Interviewer: A lone tryptophan sits on a strand of our target, an RnfH family protein from Undibacterium, facing a nanobody binder.

The target reads: MDKQFMQRIKIELCYALPNASPVLIPLLVESGTKPQQVMAYLSAPQLNDVQSLLQNHSVWAVFGKKKNADYCLLEGDRLELCRPLIADPMSARRLRAKREHKSGKM

The starting nanobody, numbered sequentially rather than by an antibody scheme, reads: QVQLQESGGGLVQAGGSLRLSCAASGSTSNLVLMGWYRQAPGKQRELVAHSADSGSTTYADSVKGRFTISRDNAKNTVYLQMNSLKPEDTAVYYCNAIKVDRDGYLSSYWGQGTQVTVSS

This is the structural model for those sequences.
Amino acid sequence: MDKQFMQRIKIELCYALPNASPVLIPLLVESGTKPQQVMAYLSAPQLNDVQSLLQNHSVWAVFGKKKNADYCLLEGDRLELCRPLIADPMSARRLRAKREHKSGKM
Amino acid sequence: QVQLQESGGGLVQAGGSLRLSCAASGSTSNLVLMGWYRQAPGKQRELVAHSADSGSTTYADSVKGRFTISRDNAKNTVYLQMNSLKPEDTAVYYCNAIKVDRDGYLSSYWGQGTQVTVSS
């Protein structure tokens, strides 16, 4: 069997539910995998955790740096599912309102 | 915002087939992943199948060889062809879509679900 049919890379997925300890999951994924596609490698409980975080508009980061959805993971990446930088409910409401006011303000 | 509407569920005898459809409407740009989850009473919702915008597909082990996911990007619609249905496939089937904006924020959207009941 030729070793070139399917290239795999080792990555680590990190996330934390609110008020919970971080979860670290080592994964072996196909080369060219994008952050959102990592969901296909998760168990049902892990997948439900990630889906819960996505409801709060999380972003993908690699080694603490935000990456867009076009980024392809590399060997040794730590993929982090980060919450938005908004620390309190009033800040979140103001940010949402600012987006809506920009569309309507002039 | 993205709205997802499932259809195609129903009652079928074991060994039968159903085809589910999920149409996305609203702000449907950059739906990087669409797929199906299912939830039986008293159980956690579980992944059934995903279809990525790259064309890559993934299936739960319990449905491989029996279910096929496909997308029609022109209609923003994903389909689940379910063959050789078993009583343990009985569940509410939910459509899911993952959208990404250009700033990298991810959002998950869910349909209301469609009931699939497989009688023995």

What kind of evidence do we have?

Designer: Every structure and verdict is a computed view of the interface, not a measurement. Each design mutates the best nanobody so far, the incumbent, and is compared with it.

Interviewer: What does p.Leu106Ala do in CDR3?

Designer: It ranks far worse. Leucine rests against target Leu54 and Trp60, its backbone hydrogen-bonded to Ser58's. Alanine yields no reliable placement, perhaps because a methyl cannot cover that hydrophobic patch.

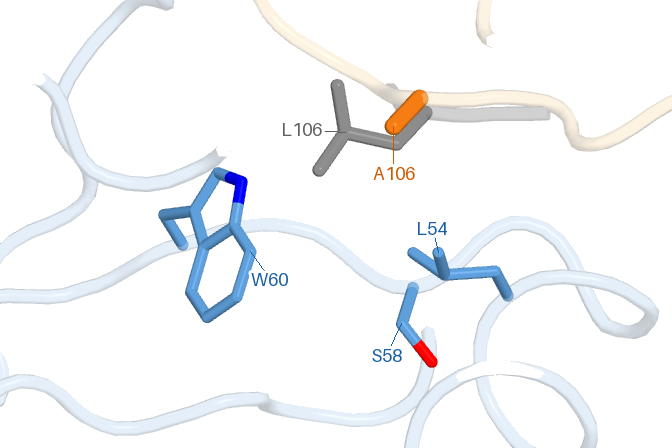
p.Leu106Ala overlaid on the earlier pose, with the old side chain gray, the new orange, and target Leu54, Ser58 and Trp60 blue. In every panel, a dashed line is a polar contact in that particular model; the text counts only contacts that most of the models share.

Interviewer: And p.Leu106Val/p.Ser108His?

Designer: A large predicted loss, again without a trustworthy pose. Besides shortening the leucine, it replaces a serine that hydrogen-bonds to target Gln51 and touches Leu54. Either mutation could be responsible.

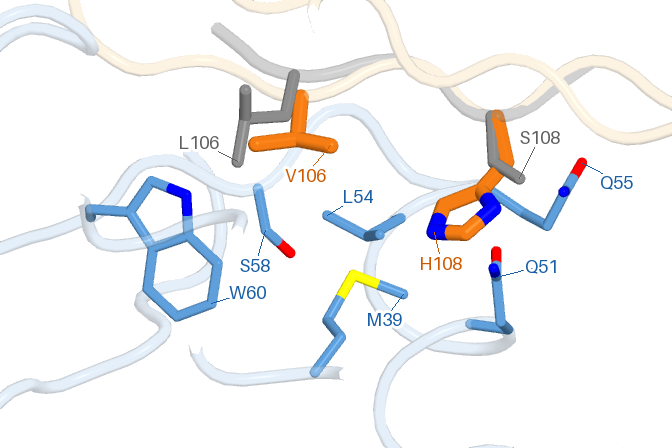
p.Leu106Val/p.Ser108His overlaid on the earlier pose, near target Gln51, Leu54 and Trp60.

Interviewer: How about p.Ser56Asn/p.Val100Tyr?

Designer: The ranking hardly moves, so the starting design stays. In CDR3, tyrosine keeps valine's contact with target Ala69 and adds Gln36, while CDR2 loses a faint touch on target Gln37.

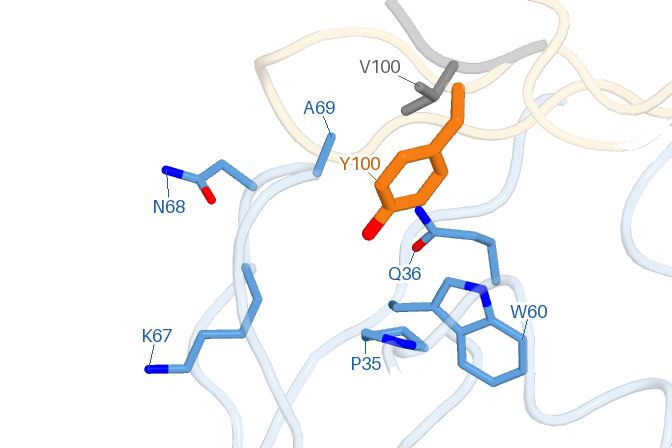
p.Val100Tyr near target Gln36 and Ala69.

Interviewer: What follows from p.Ile98Val/p.Val100Ala?

Designer: The modelled interface improves, making this the incumbent. Binder Ile98 only grazes target Gln51 and Leu54, whereas valine settles against Met39 and Leu54. Position 100 trades target Ala69 for Gln36. Binder Leu33 also reaches target Met39, and binder Arg102 pairs backbones with target Ala69. Smaller side chains may let CDR3 seat closer, though neither mutation is isolated.

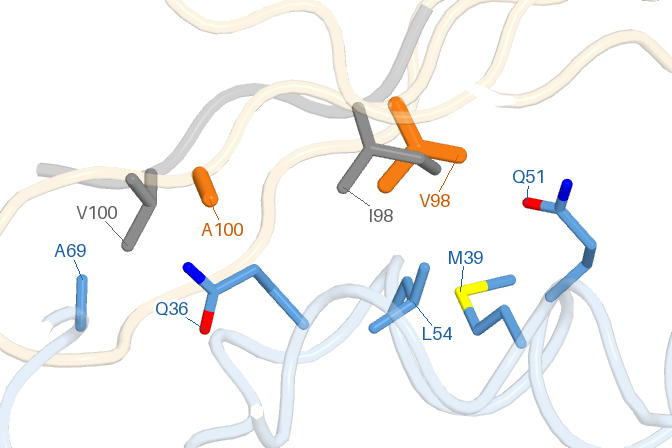
p.Ile98Val/p.Val100Ala with target Gln36, Met39, Leu54 and Ala69.

Interviewer: Then p.Thr58Asn/p.Leu106Thr?

Designer: That pair is predicted to boost binding and is carried forward. Binder Thr106 still contacts target Leu54 and Trp60, and hydrogen-bonds to Trp60 and, through its backbone, Ser58. Its methyl and hydroxyl plausibly suit tryptophan's greasy ring and polar nitrogen. Binder position 58 stays marginal but may share the credit, and binder Asp53 gains a hydrogen bond to target Gln37.

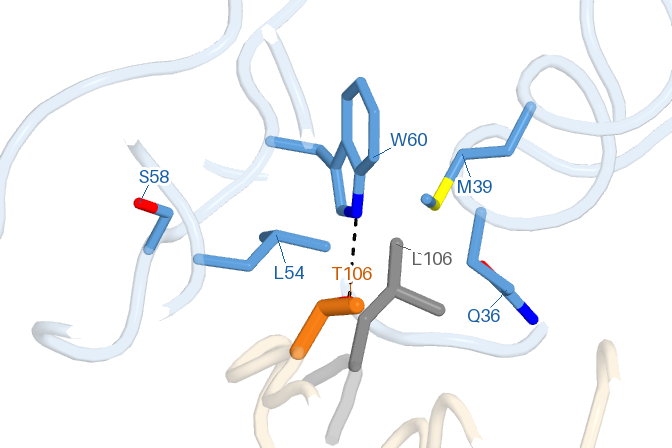
p.Leu106Thr beside target Leu54, Ser58 and Trp60.

Interviewer: Next door, what about p.Tyr105Thr?

Designer: It is superior by the score and becomes the incumbent. Tyrosine lies against target Val59 and Lys66; threonine meets His57 instead. This single mutation earns the credit, possibly because a compact side chain fits better beside the target's strand.

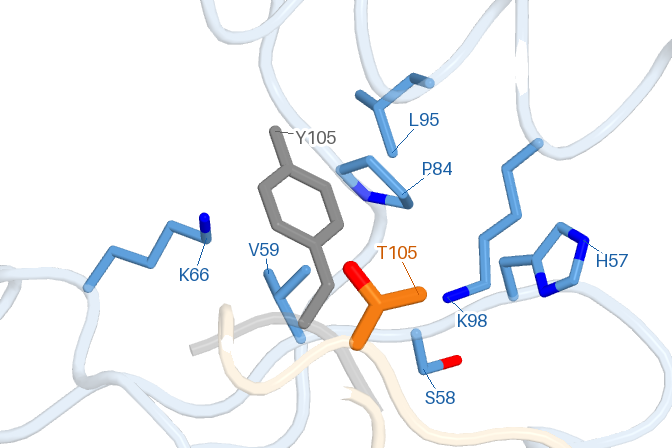
p.Tyr105Thr with target His57, Val59 and Lys66.

Interviewer: How does p.Gly104Arg/p.Tyr109Lys fare?

Designer: The modelled interface deteriorates sharply. Glycine skims the target's strand and loop, whereas arginine presses on target Lys66 and Asn68. Lysine loses tyrosine's light contacts with target His57 and Lys102. Hydrogen bonds from binder Arg102 and Ser107 disappear. Bulk or positive charge near the target's lysines may be the trouble.

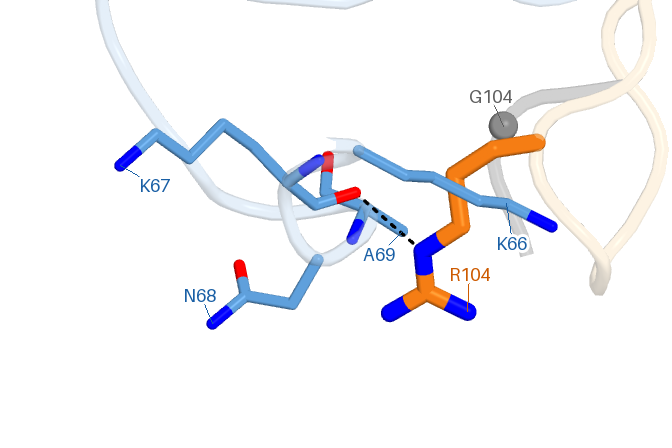
p.Gly104Arg near target Lys66 and Asn68.

Interviewer: And p.Ser56Thr/p.Ser107Gly?

Designer: Essentially a tie, and the incumbent stays. Binder position 56 loses only a glancing contact. Glycine gives up serine's hydrogen bond to target His57, but binder Tyr109 forms one there, perhaps compensating.

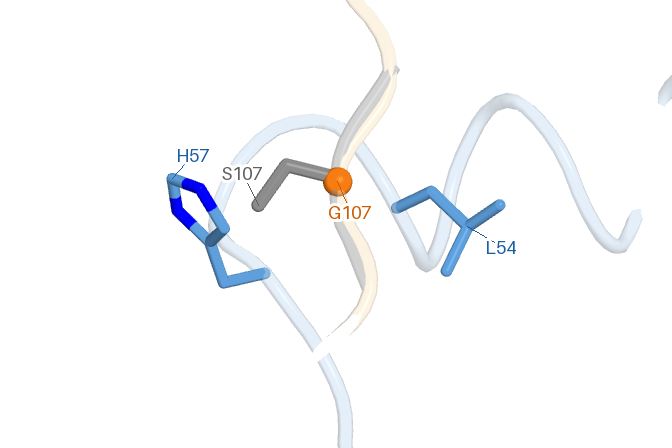
p.Ser107Gly beside target Leu54 and His57.

Interviewer: What happens with p.Asn30Gly/p.Ala100Val?

Designer: Predicted binding is about unchanged, so neither is kept. CDR1 loses faint contacts with target Gln36 and Ala69, while valine touches both and alanine only Gln36. That suggests alanine is not essential to the earlier gain.

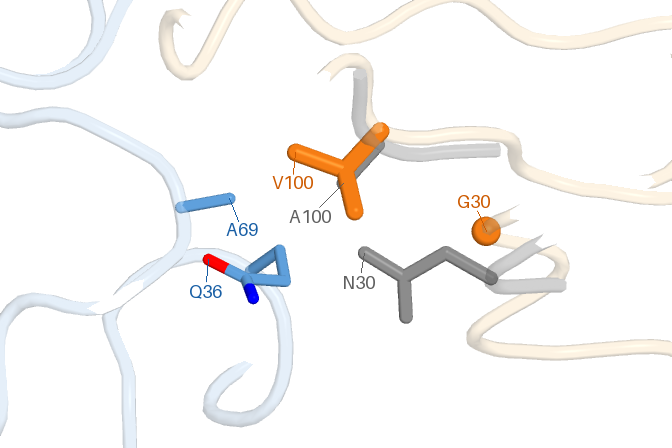
p.Asn30Gly/p.Ala100Val with target Gln36 and Ala69.

Interviewer: Where does p.Thr28Ile/p.Thr106Phe land?

Designer: It is far inferior by the score. Binder position 28 has no stable contact either way, so suspicion falls on phenylalanine. It keeps the backbone bond to target Ser58 and lies against Pro35, Gln36 and Trp60, but loses Leu54 and the Trp60 hydrogen bond. The ring may be too large for threonine's niche.

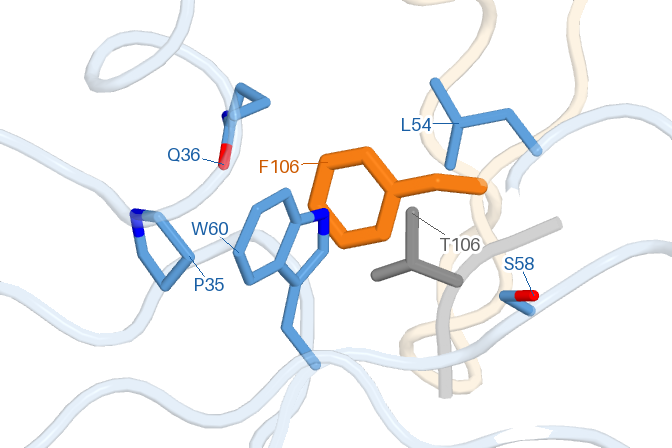
p.Thr106Phe among target Pro35, Gln36, Leu54 and Trp60.

Interviewer: What about p.Thr105Tyr/p.Ser108Thr?

Designer: It ranks worse. Tyrosine touches target His57 and Val59. Binder Thr108 keeps the hydrogen bond to target Gln51 but lacks serine's backbone bond to Leu54, and binder Arg102 loses its pairing with target Ala69. This fits the earlier preference at 105, though both mutations may contribute.

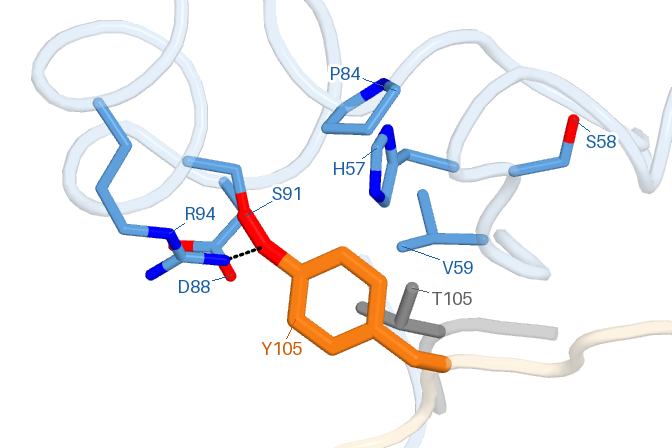
p.Thr105Tyr near target His57 and Val59.

Interviewer: In CDR1, what does p.Leu33Ser do?

Designer: It is predicted to diminish binding. Leucine leans on target Met39, while serine finds no lasting partner. A short polar group probably leaves that hydrophobic side chain less covered.

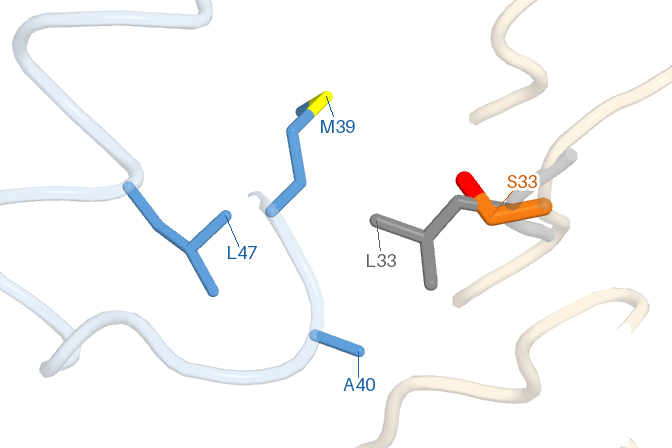
p.Leu33Ser with target Met39, Ala40 and Leu47.

Interviewer: And p.Thr106Ala/p.Tyr109Arg?

Designer: The predicted loss is large. Alanine retains the backbone bond to target Ser58 but nothing with Leu54 or Trp60, and arginine makes no persistent contact. The nanobody shifts, losing hydrogen bonds to target Ala69 and His57. Backbone pairing at 106 appears insufficient, although arginine may also hurt.

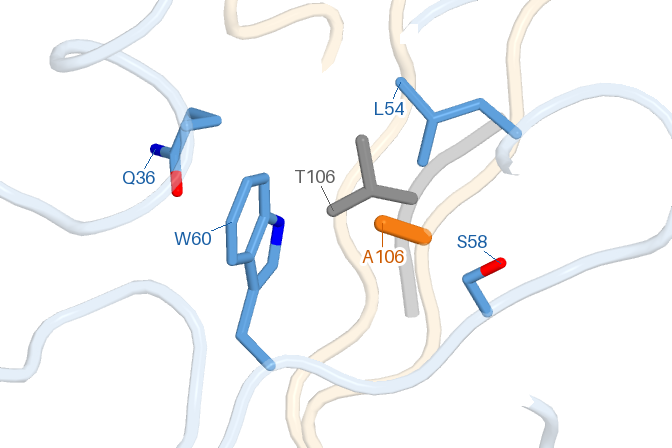
p.Thr106Ala beside target Leu54, Ser58 and Trp60.

Interviewer: How does p.Ser107Ala/p.Tyr109Phe compare?

Designer: It ranks about level and is not adopted. Alanine replaces the hydrogen bond to target His57 with packing, and phenylalanine drops tyrosine's faint contacts. Both hydroxyls seem dispensable.

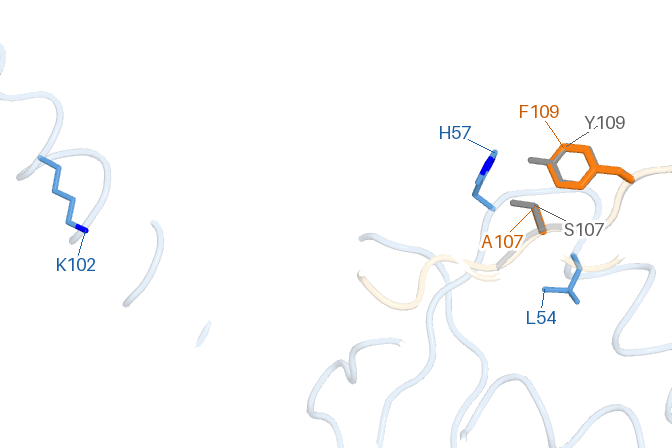
p.Ser107Ala/p.Tyr109Phe with target Leu54, His57 and Lys102.

Interviewer: What comes of p.Asp101Arg/p.Tyr109Phe?

Designer: The modelled interface deteriorates. Aspartate's salt bridge to target Lys98 goes, and arginine merely brushes Ala69. Binder Thr105 also leaves target His57, and binder Ser108 loses its backbone bond. Since the previous design tolerates the same phenylalanine, charge reversal is the likelier cause.

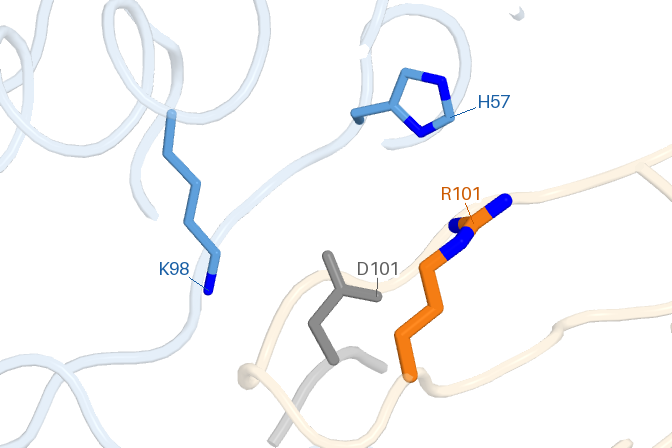
p.Asp101Arg with target His57 and Lys98.

Interviewer: And p.Ala100Gln/p.Gly104Ala?

Designer: Together they rank far worse. Position 100 leaves target Gln36, with glutamine hydrogen-bonding to the backbone of Lys67 and Ala69, while the new alanine meets target Lys66. The pose moves, and binder Leu33, His50 and Asp53 lose target Met39, Ala40 and Gln37, respectively. Added bulk at either position may lever the nanobody out of place.

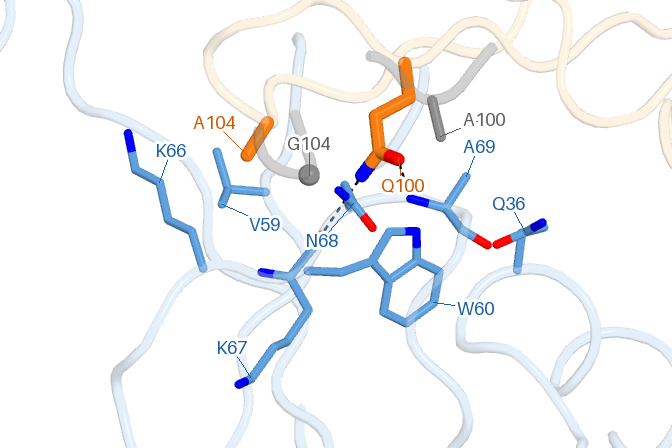
p.Ala100Gln/p.Gly104Ala near target Gln36, Lys66, Lys67 and Ala69.

Interviewer: Which design is best overall?

Designer: The one carrying p.Thr58Asn/p.Ile98Val/p.Val100Ala/p.Tyr105Thr/p.Leu106Thr. It ranks far better than the start, and its interface is confidently predicted.

Its sequence is: QVQLQESGGGLVQAGGSLRLSCAASGSTSNLVLMGWYRQAPGKQRELVAHSADSGSTNYADSVKGRFTISRDNAKNTVYLQMNSLKPEDTAVYYCNAVKADRDGTTSSYWGQGTQVTVSS

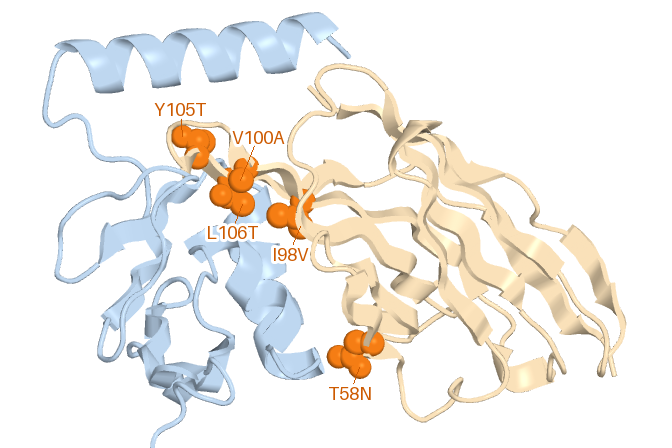
The whole final complex, target pale blue and binder pale orange, with side chains that differ from the start as orange spheres.

Interviewer: So what does this target want from a binder?

Designer: The predictions favor compact CDR3 side chains, with backbone bonds to target Leu54, Ser58 and Ala69. At binder 106 they favor threonine, which both packs and hydrogen-bonds at target Trp60, and at 105 threonine over tyrosine. Hydrophobic binder Leu33 and Val98 cover target Met39, acidic binder Asp101 pairs with target Lys98, and binder Tyr37, Asn96 and Ser108 hydrogen-bond to target Gln51.

Binder positions 30, 56 and 107 look tolerant, as does 100 for alanine or valine. The predictions disfavor serine at 33 and alanine at 106. With less certainty, because the mutations come in pairs, they also disfavor an aromatic ring at 106, positive charge at 101 or 109, and replacing binder Gly104 or Ser108 with something larger.